Biochemist: The target is a GrpB family protein from Alphaproteobacteria, and the site poses a mixed problem. Greasy and aromatic residues (F78, F116, W145, Y148) sit among many positive charges (K49, K51, R99, R113, K134, K152), with acidic D53 close by. A binder has to bury the first group without leaving the second unanswered. How far can we trust what we say about it?

Structural biologist: Only as far as a calculation goes. Every structure and every binding outcome we discuss is computed, not measured by experiment, so whether any design really binds is unknown.

Biochemist: These are the two chains.
Target: MRAIKVVDYDPSWPLLFAQISSGVSTLLSDLVLSVDHIGSTSVPGLAAKPKIDLDVVVISDDVLPAAIEAVRAADFVFHGDSGGQRWAFTRDHDGYGFRLYLCGPDHRGHRERILFRDYLEDCPERATAYADLKRRLAARADGDWDVYTGGKTEFISETLRLAECGAHSAAD
Starting binder, 64 residues: MTLIDLFELLFDDFDGFGTVEDAKYFFKNIVANYPEFKQYKDMSFSELAELLKEKYGIDFTDLV

The predicted pose of the binder on its target:
């Protein structure tokens, strides 16, 4: 049994996302507000494990039970609530993993993932710093998951702060 | 679903993990769906990472 390794950015990742996004949009029809590519594979040029992560935002929290049942019926494996009613699913496909998360339109974690993604896309130096940080934390943590996770959380929090405060000045 | 898959699911690249408590919450929900992981529900994530090293020879740096 072997862990999936980080690989250089693969330009096929957006195409894989587009395929799954099209299927999910058809499956959920008028229940879906957006299907968003998230995670490291959503940032052009960023090395990542080849996992396609997507947030599927439904039109309201009221339709989440129906959306969950539809996704379960479509060969996704349901794992439950990952936090704050963001419902986790996986599906394997031809050596790639898909991780799908259903959430409502006001889910803070979703908003933050989009903001983080967009900032890294607009600032390649920050994206490189994130990749380097993860490698340094993994090496320094020496199996201490709290050290690894804590350092990653600090970076993400600072990046979100920069995106909210510096988005106007960075765009210039 | 493997123990490696569990780790990768709990620790999304962009999730920021939120808090350790969020990950513990999610882990309990996953265990409800996977009886084979029930034995791990009270382990720390560091203990689980060490178990992966012992069982599969997987270095911590390969999980992240």
């Amino acid at each position: 049994m072997r862990a999936i390794k980080v690989v250089d950015y693969d330009p096929s990742w957006p195409l894989l996302f587009a395929q799954i996004s099209s299927g999910v949009s058809t499956l959920l029809s008028d229940l879906v507000l957006s299907v968003d590519h998230i995670g490291s594979t959503s940032v052009p040029g960023l090395a990542a494990k080849p996992k396609i992560d997507l947030d599927v935002v439904v039109i309201s929290d009221d339709v989440l039970p129906a959306a969950i049942e539809a996704v379960r019926a479509a060969d996704f494996v349901f794992h439950g609530d990952s936090g704050g009613q963001r419902w986790a699913f996986t599906r394997d496909h031809d050596g790639y993993g898909f991780r799908l998360y259903l959430c409502g339109p006001d889910h803070r974690g979703h908003r933050e993932r989009i903001l983080f993604r967009d900032y890294l896309e607009d600032c390649p130096e920050r994206a490189t710093a994130y990749a380097d940080l993860k490698r340094r934390l993994a090496a320094r943590a020496d199996g201490d998951w709290d050290v690894y996770t804590g350092g990653k959380t600090e970076f993400i929090s600072e990046t979100l702060r920069l995106a909210e405060c510096g988005a106007h000045s960075a765009a210039d | 679903m493997t123990l490696i898959d569990l780790f990768e699911l709990l620790f999304d690249d962009f999730d920021g993990f939120g808090t350790v408590e969020d990950a513990k919450y999610f882990f309990k929900n996953i265990v409800a769906n996977y009886p084979e992981f029930k034995q791990y529900k009270d382990m720390s994530f560091s203990e689980l990472a060490e178990l992966l090293k012992e069982k599969y020879g997987i270095d911590f740096t390969d999980l992240v």
The first design combines D13V, F17L, V20I and N33L. What do the old residues do?

Structural biologist: On binder helix 1, D13 forms a salt bridge with target K134 and hydrogen-bonds S40. F17, in the loop after it, and N33, on helix 2, have no steady contact, and V20 only grazes D146. The combination ranks higher than the start and becomes the incumbent. V13 touches nothing steadily, but L17 now packs against E112, R113, F116 and I156, and L33 against F78 and H79. The added greasy contact probably outweighs the lost charge pair, though the whole pose shifts and the four mutations can't be separated.

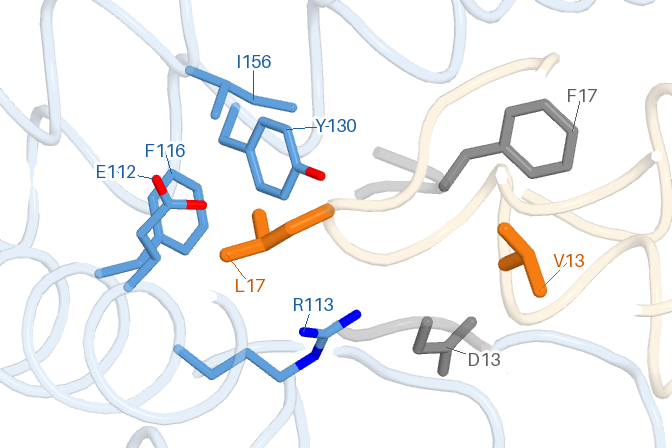
Close-up of F17L and D13V, with the old binder laid onto the new pose: old side chains gray, new ones orange, and target residues E112, R113, F116, Y130 and I156 blue. Here and below, any dashes link polar atoms that lie close in one sampled model; the discussion ignores those that don't recur across predictions.

Biochemist: Next is N29S, alone, on helix 2. The N29 side chain hydrogen-bonds the backbone of target D81.

Structural biologist: This one is predicted to bind more weakly, so the incumbent stays. S29 rests against G80 and the bond to D81 is gone. Serine is shorter, and losing that bond is a plausible cost.

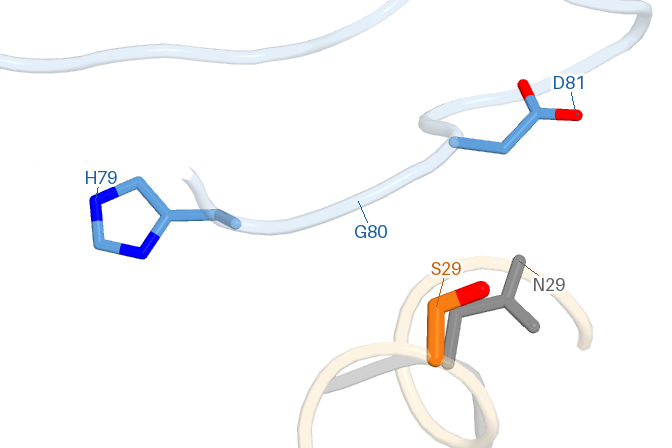
Close-up of N29S with target residues H79, G80 and D81.

Biochemist: Then F11Y with I30V. F11 packs against K49 and W145, and I30, on helix 2, against H79.

Structural biologist: The pair is predicted to diminish binding badly, and the incumbent is kept. Y11 still covers K49 and W145, while the smaller V30 hardly reaches H79. Nearby, binder D15 loses its salt bridge with K49 and its hydrogen bond to Y148. Those losses fit the drop, but neither mutation can be blamed alone.

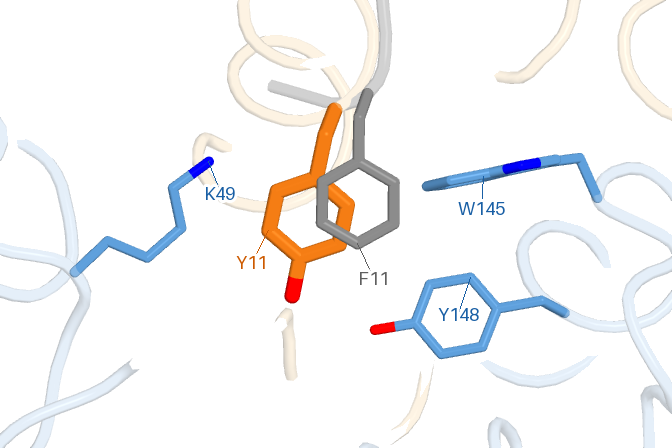
Close-up of F11Y with target residues K49, W145 and Y148.

Biochemist: The next design carries G18T, N29Y, Y34V and G57Y. N29 still bonds the D81 backbone, the Y34 side chain bonds the backbone of F78, G18 brushes R113 and T149, and G57 touches nothing steadily.

Structural biologist: It ranks far lower, and the incumbent stands. The model gives no reliable placement for this variant, so there are no new contacts to read. Two side chains that hydrogen-bond the target are replaced at once, which may contribute, but the design can't say which mutation does the harm.

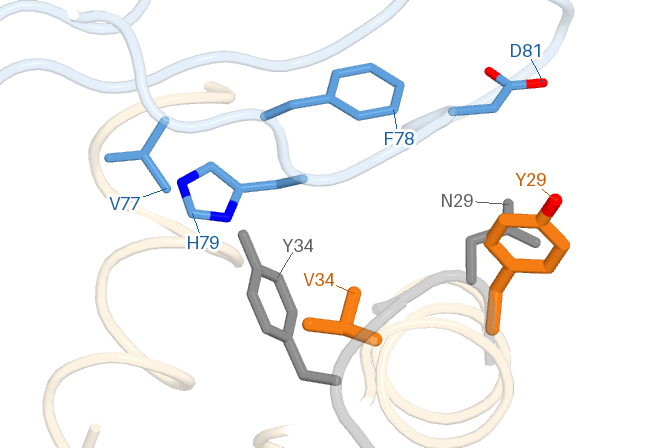
Close-up of N29Y and Y34V, with the variant laid onto the earlier design's pose, and target residues V77, F78, H79 and D81.

Biochemist: Now N29S returns, paired with F14V. F14 lies against W145, Y148 and T149, and its backbone hydrogen-bonds K152.

Structural biologist: Together they are computed to be favorable, and this design is the new incumbent. V14 keeps W145 and the backbone bond but gives up Y148 and T149. S29 touches G80 and, this time, keeps its bond to the D81 backbone. Since N29S alone ranks lower against the same incumbent, F14V appears to help once S29 is present; F14V alone is untested. A smaller side chain may simply fit better there.

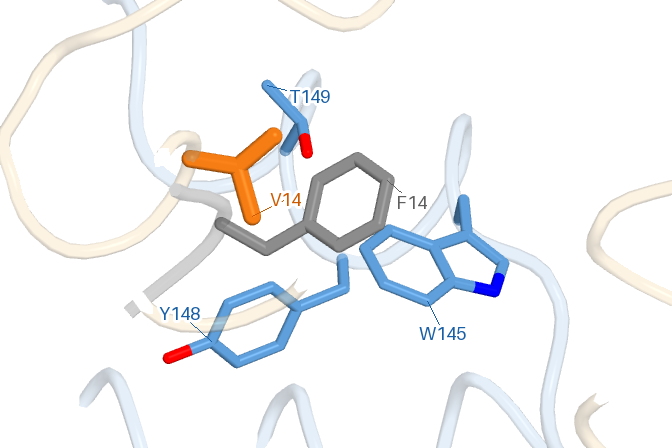
Close-up of F14V with target residues W145, Y148 and T149.

Biochemist: F45L is a single mutation on helix 3. F45 packs on W145, and its backbone hydrogen-bonds the same residue.

Structural biologist: It is predicted to bind more tightly, and it becomes the incumbent. L45 makes the same two contacts, so the contacts don't explain the gain. What they do show is that an aromatic ring isn't needed here to cover W145.

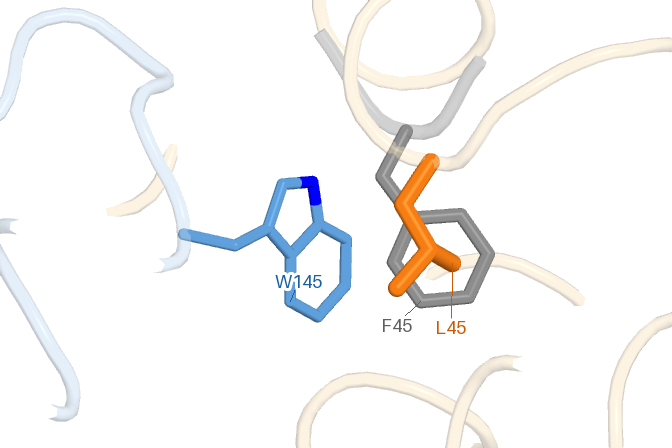
Close-up of F45L with target residue W145.

Biochemist: S46T and L63Q come together. S46 grazes W145, and L63, near the binder's C-terminus, packs on the target's I4.

Structural biologist: The result is about level with the incumbent, which is retained. T46 grazes G143 as well as W145. Q63 leaves the target's I4 and instead packs on and hydrogen-bonds K49. A greasy contact traded for a polar one may roughly cancel out.

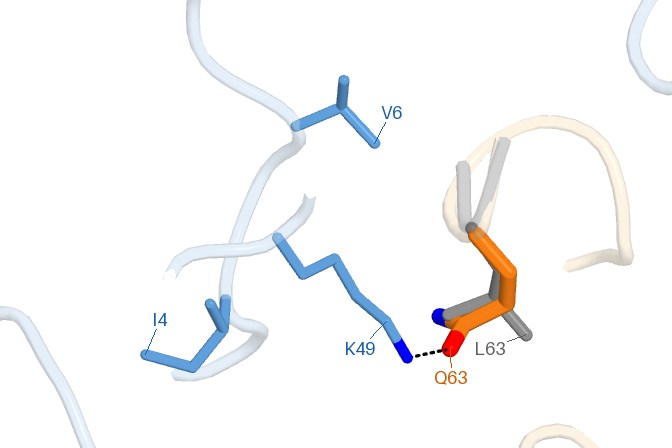
Close-up of L63Q with target residues I4, V6 and K49.

Biochemist: What about L10Y, on helix 1? L10 makes only slight contact with W145.

Structural biologist: It is computed to be strongly unfavorable, and the incumbent holds. Y10 has no steady contact with the target, and the neighbouring binder residue F7 loses its packing on W145, even as E8 gains a salt bridge with K51. The bulkier tyrosine probably disturbs how this helix sits.

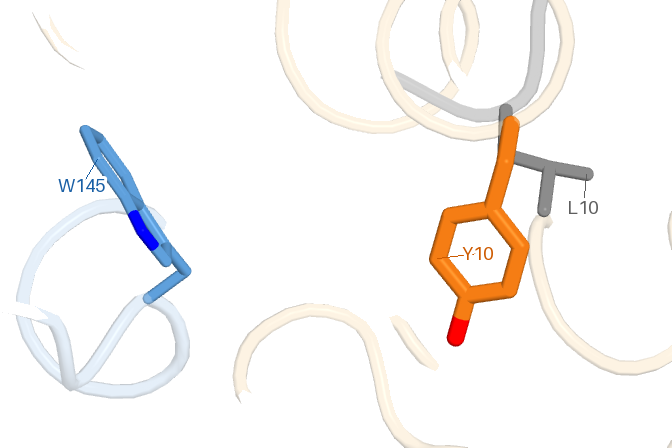
Close-up of L10Y with target residue W145.

Biochemist: M1Q changes the binder's first residue, which packs on H79.

Structural biologist: It ranks lower, so the incumbent is unchanged. Q1 swings to the target's own M1 and leaves H79, and binder F7 again loses W145. A polar amide is likely a poorer partner than methionine for this greasy contact.

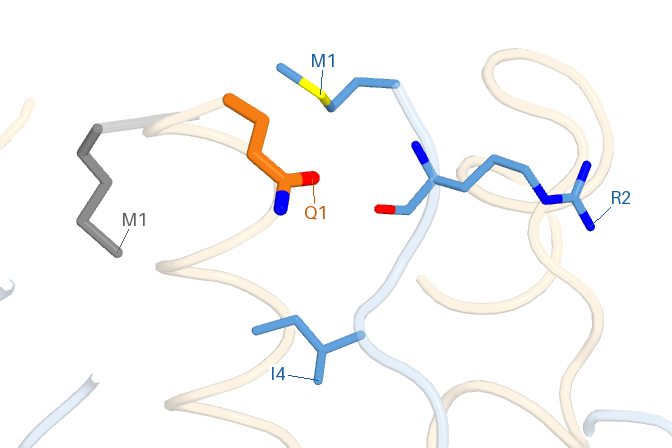
Close-up of M1Q, with the old binder laid onto the new pose, and target residues M1, R2 and I4.

Biochemist: L63Q appears again, now with I4V. The binder's I4 packs on the target's M1 and I4, and L63 on the target's I4.

Structural biologist: Predicted binding is essentially unchanged, and the incumbent stays. V4 keeps the target's M1 and swaps I4 for A3, while Q63 again bonds and packs on K49. Valine is still greasy, which may be why so little changes.

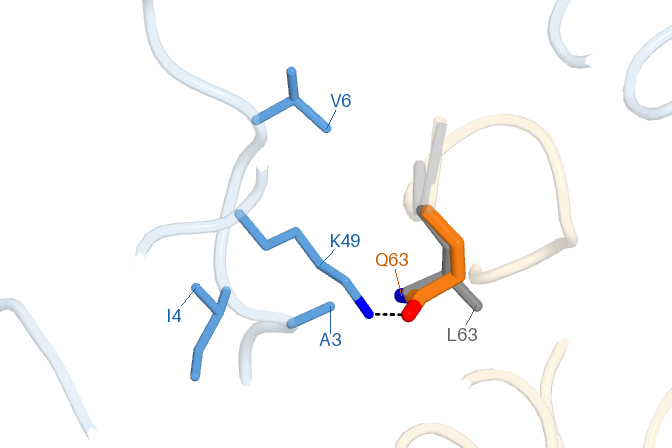
Close-up of L63Q with target residues A3, I4, V6 and K49.

Biochemist: A broader design has V14A, D22T, F60K and L63K. V14 covers W145, D22 packs on G83, L63 on the target's I4, and F60 on A138, A141, G143, D144, W145 and Y148.

Structural biologist: This set is predicted to weaken binding severely, and the incumbent remains. No trustworthy pose comes out, so the new side chains can't be assigned contacts. One likely factor is F60K, which puts a positive charge in place of a broad aromatic contact on a target already rich in lysine and arginine. The four are not separated, though.

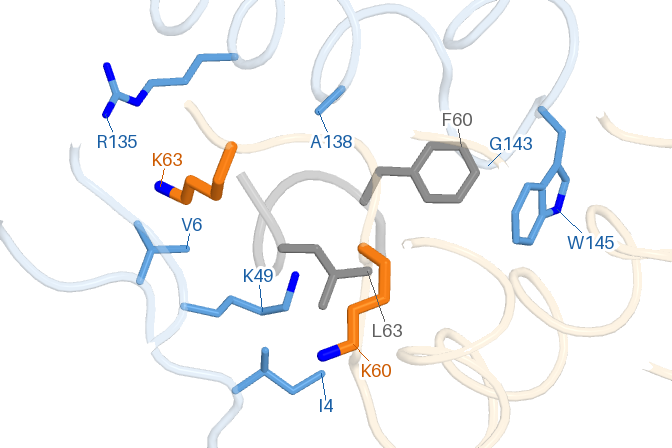
Close-up of F60K and L63K, with the variant laid onto the earlier design's pose, and target residues I4, V6, K49, R135, A138, G143 and W145.

Biochemist: T2D and G16D both add negative charge. T2 has no steady contact, and G16 just brushes R113.

Structural biologist: The two designs rank about equal, so the incumbent is not replaced. D2 still touches nothing steadily. D16 gains a backbone hydrogen bond to R113 but sits near D53, which is also negative. That repulsion may offset the gain.

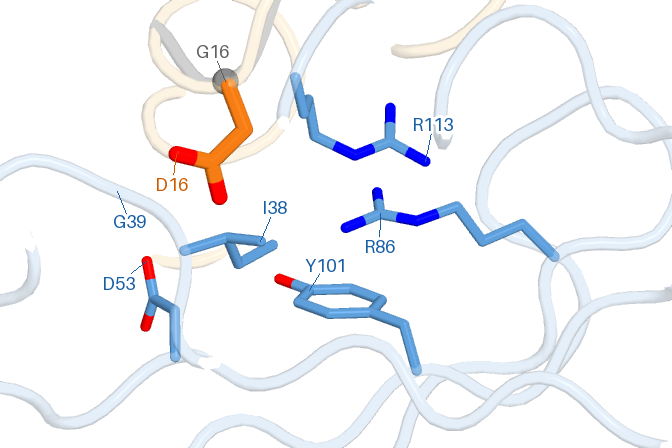
Close-up of G16D with target residues I38, G39, D53, R86, Y101 and R113.

Biochemist: L10R is paired with V13H. L10 grazes W145, and V13 grazes S82.

Structural biologist: The pair ranks far lower, and the incumbent survives. Again there is no dependable pose, so the contacts explain nothing. With L10Y also doing badly, leucine 10 may matter more to the binder's own packing than to the target, but V13H could share the blame.

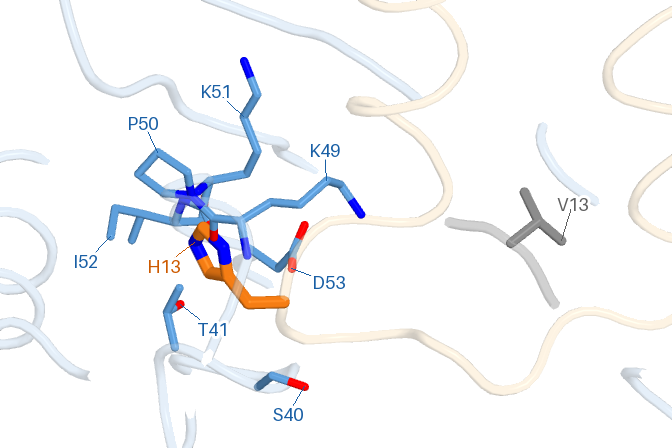
Close-up of V13H, with the variant laid onto the earlier design's pose, and target residues S40, T41, K49, P50, K51, I52 and D53.

Biochemist: Here is L63Q by itself, with L63 on the target's I4 as before.

Structural biologist: There is no real difference in rank, and the incumbent stays. Q63 once more packs on and hydrogen-bonds K49. Isolated, the mutation looks neutral, in line with one kind of contact paying for the other.

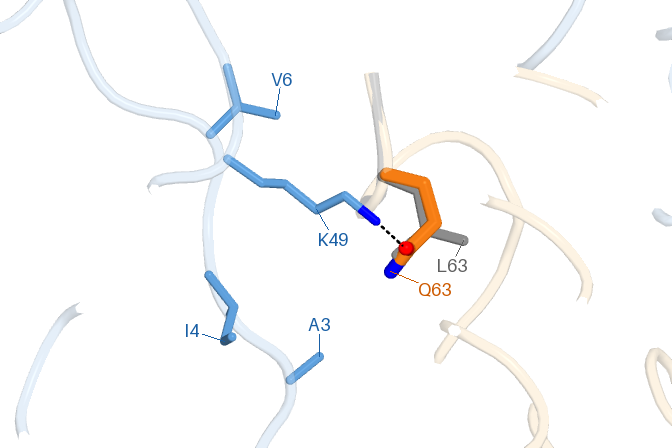
Close-up of L63Q as a single mutation, with target residues A3, I4, V6 and K49.

Biochemist: I20V trims a helix 2 residue that packs on W145, D146 and T149.

Structural biologist: It is predicted to bind more weakly, and the incumbent is kept. V20 holds only T149. Valine is smaller, so less greasy surface is probably buried. Binder D12 also loses its salt bridge with K49.

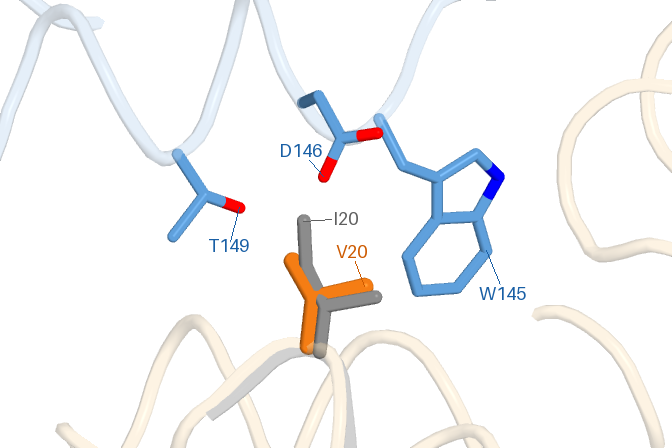
Close-up of I20V with target residues W145, D146 and T149.

Biochemist: And D15S, Y25N, Y34F and V64T together? D15 forms salt bridges with K134 and K152 and hydrogen-bonds Y148. Y25 packs on D81, Y34 packs on and hydrogen-bonds H79, and V64 packs on K134, R135, A138 and Y148.

Structural biologist: The combination is computed to be unfavorable, and the incumbent stands. S15 keeps only backbone hydrogen bonds, to Y130 and K152. N25 loses D81, F34 packs on V77 and H79 without the hydrogen bond, and T64 keeps just A138 and Y148. Removing the negative charge opposite two lysines is a likely cost, but it isn't isolated.

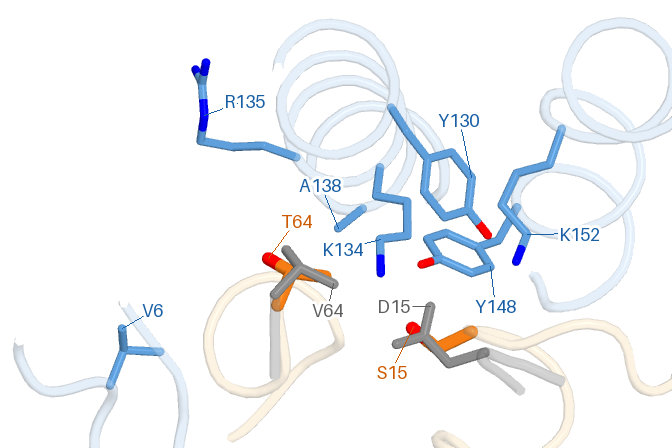
Close-up of V64T and D15S with target residues V6, Y130, K134, R135, A138, Y148 and K152.

Biochemist: So which design is best overall?

Structural biologist: The one that takes in F45L, on top of D13V, F17L, V20I, N33L, F14V and N29S. It ranks far higher than the start.
Best design: MTLIDLFELLFDVVDGLGTIEDAKYFFKSIVALYPEFKQYKDMSLSELAELLKEKYGIDFTDLV

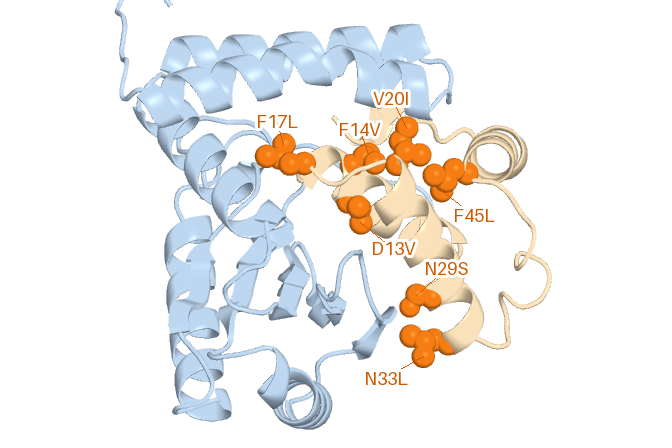
The whole final complex, with the target pale blue, the binder pale orange, and side chains that differ from the start shown as orange spheres.

Biochemist: What does this target want from a binder?

Structural biologist: The predictions favor greasy side chains around W145: F7, F11, V14, I20, L45 and F60 all pack there. They need to fit rather than just be large, since valine at 14 (beside S29) and leucine at 45 rank higher than phenylalanine, while trimming I20 to valine costs. L17 against F116 and L33 against F78 and H79 arrive in a favorable group, so their separate shares are unknown. M1 should stay greasy for H79.

Charge belongs at the edges. D12 pairs with K49 and R99, and D15 with K134 and K152; keeping D15 acidic looks wise, though its replacement is tested only in company. At 29, a small polar residue that bonds the D81 backbone suits, but serine ranks higher only alongside V14. Position 63 is tolerant, with leucine and glutamine about equal.

What to avoid is tyrosine at 10, and probably arginine there too. Be wary of lysine at 60, and of expecting more negative charge near D53 to help.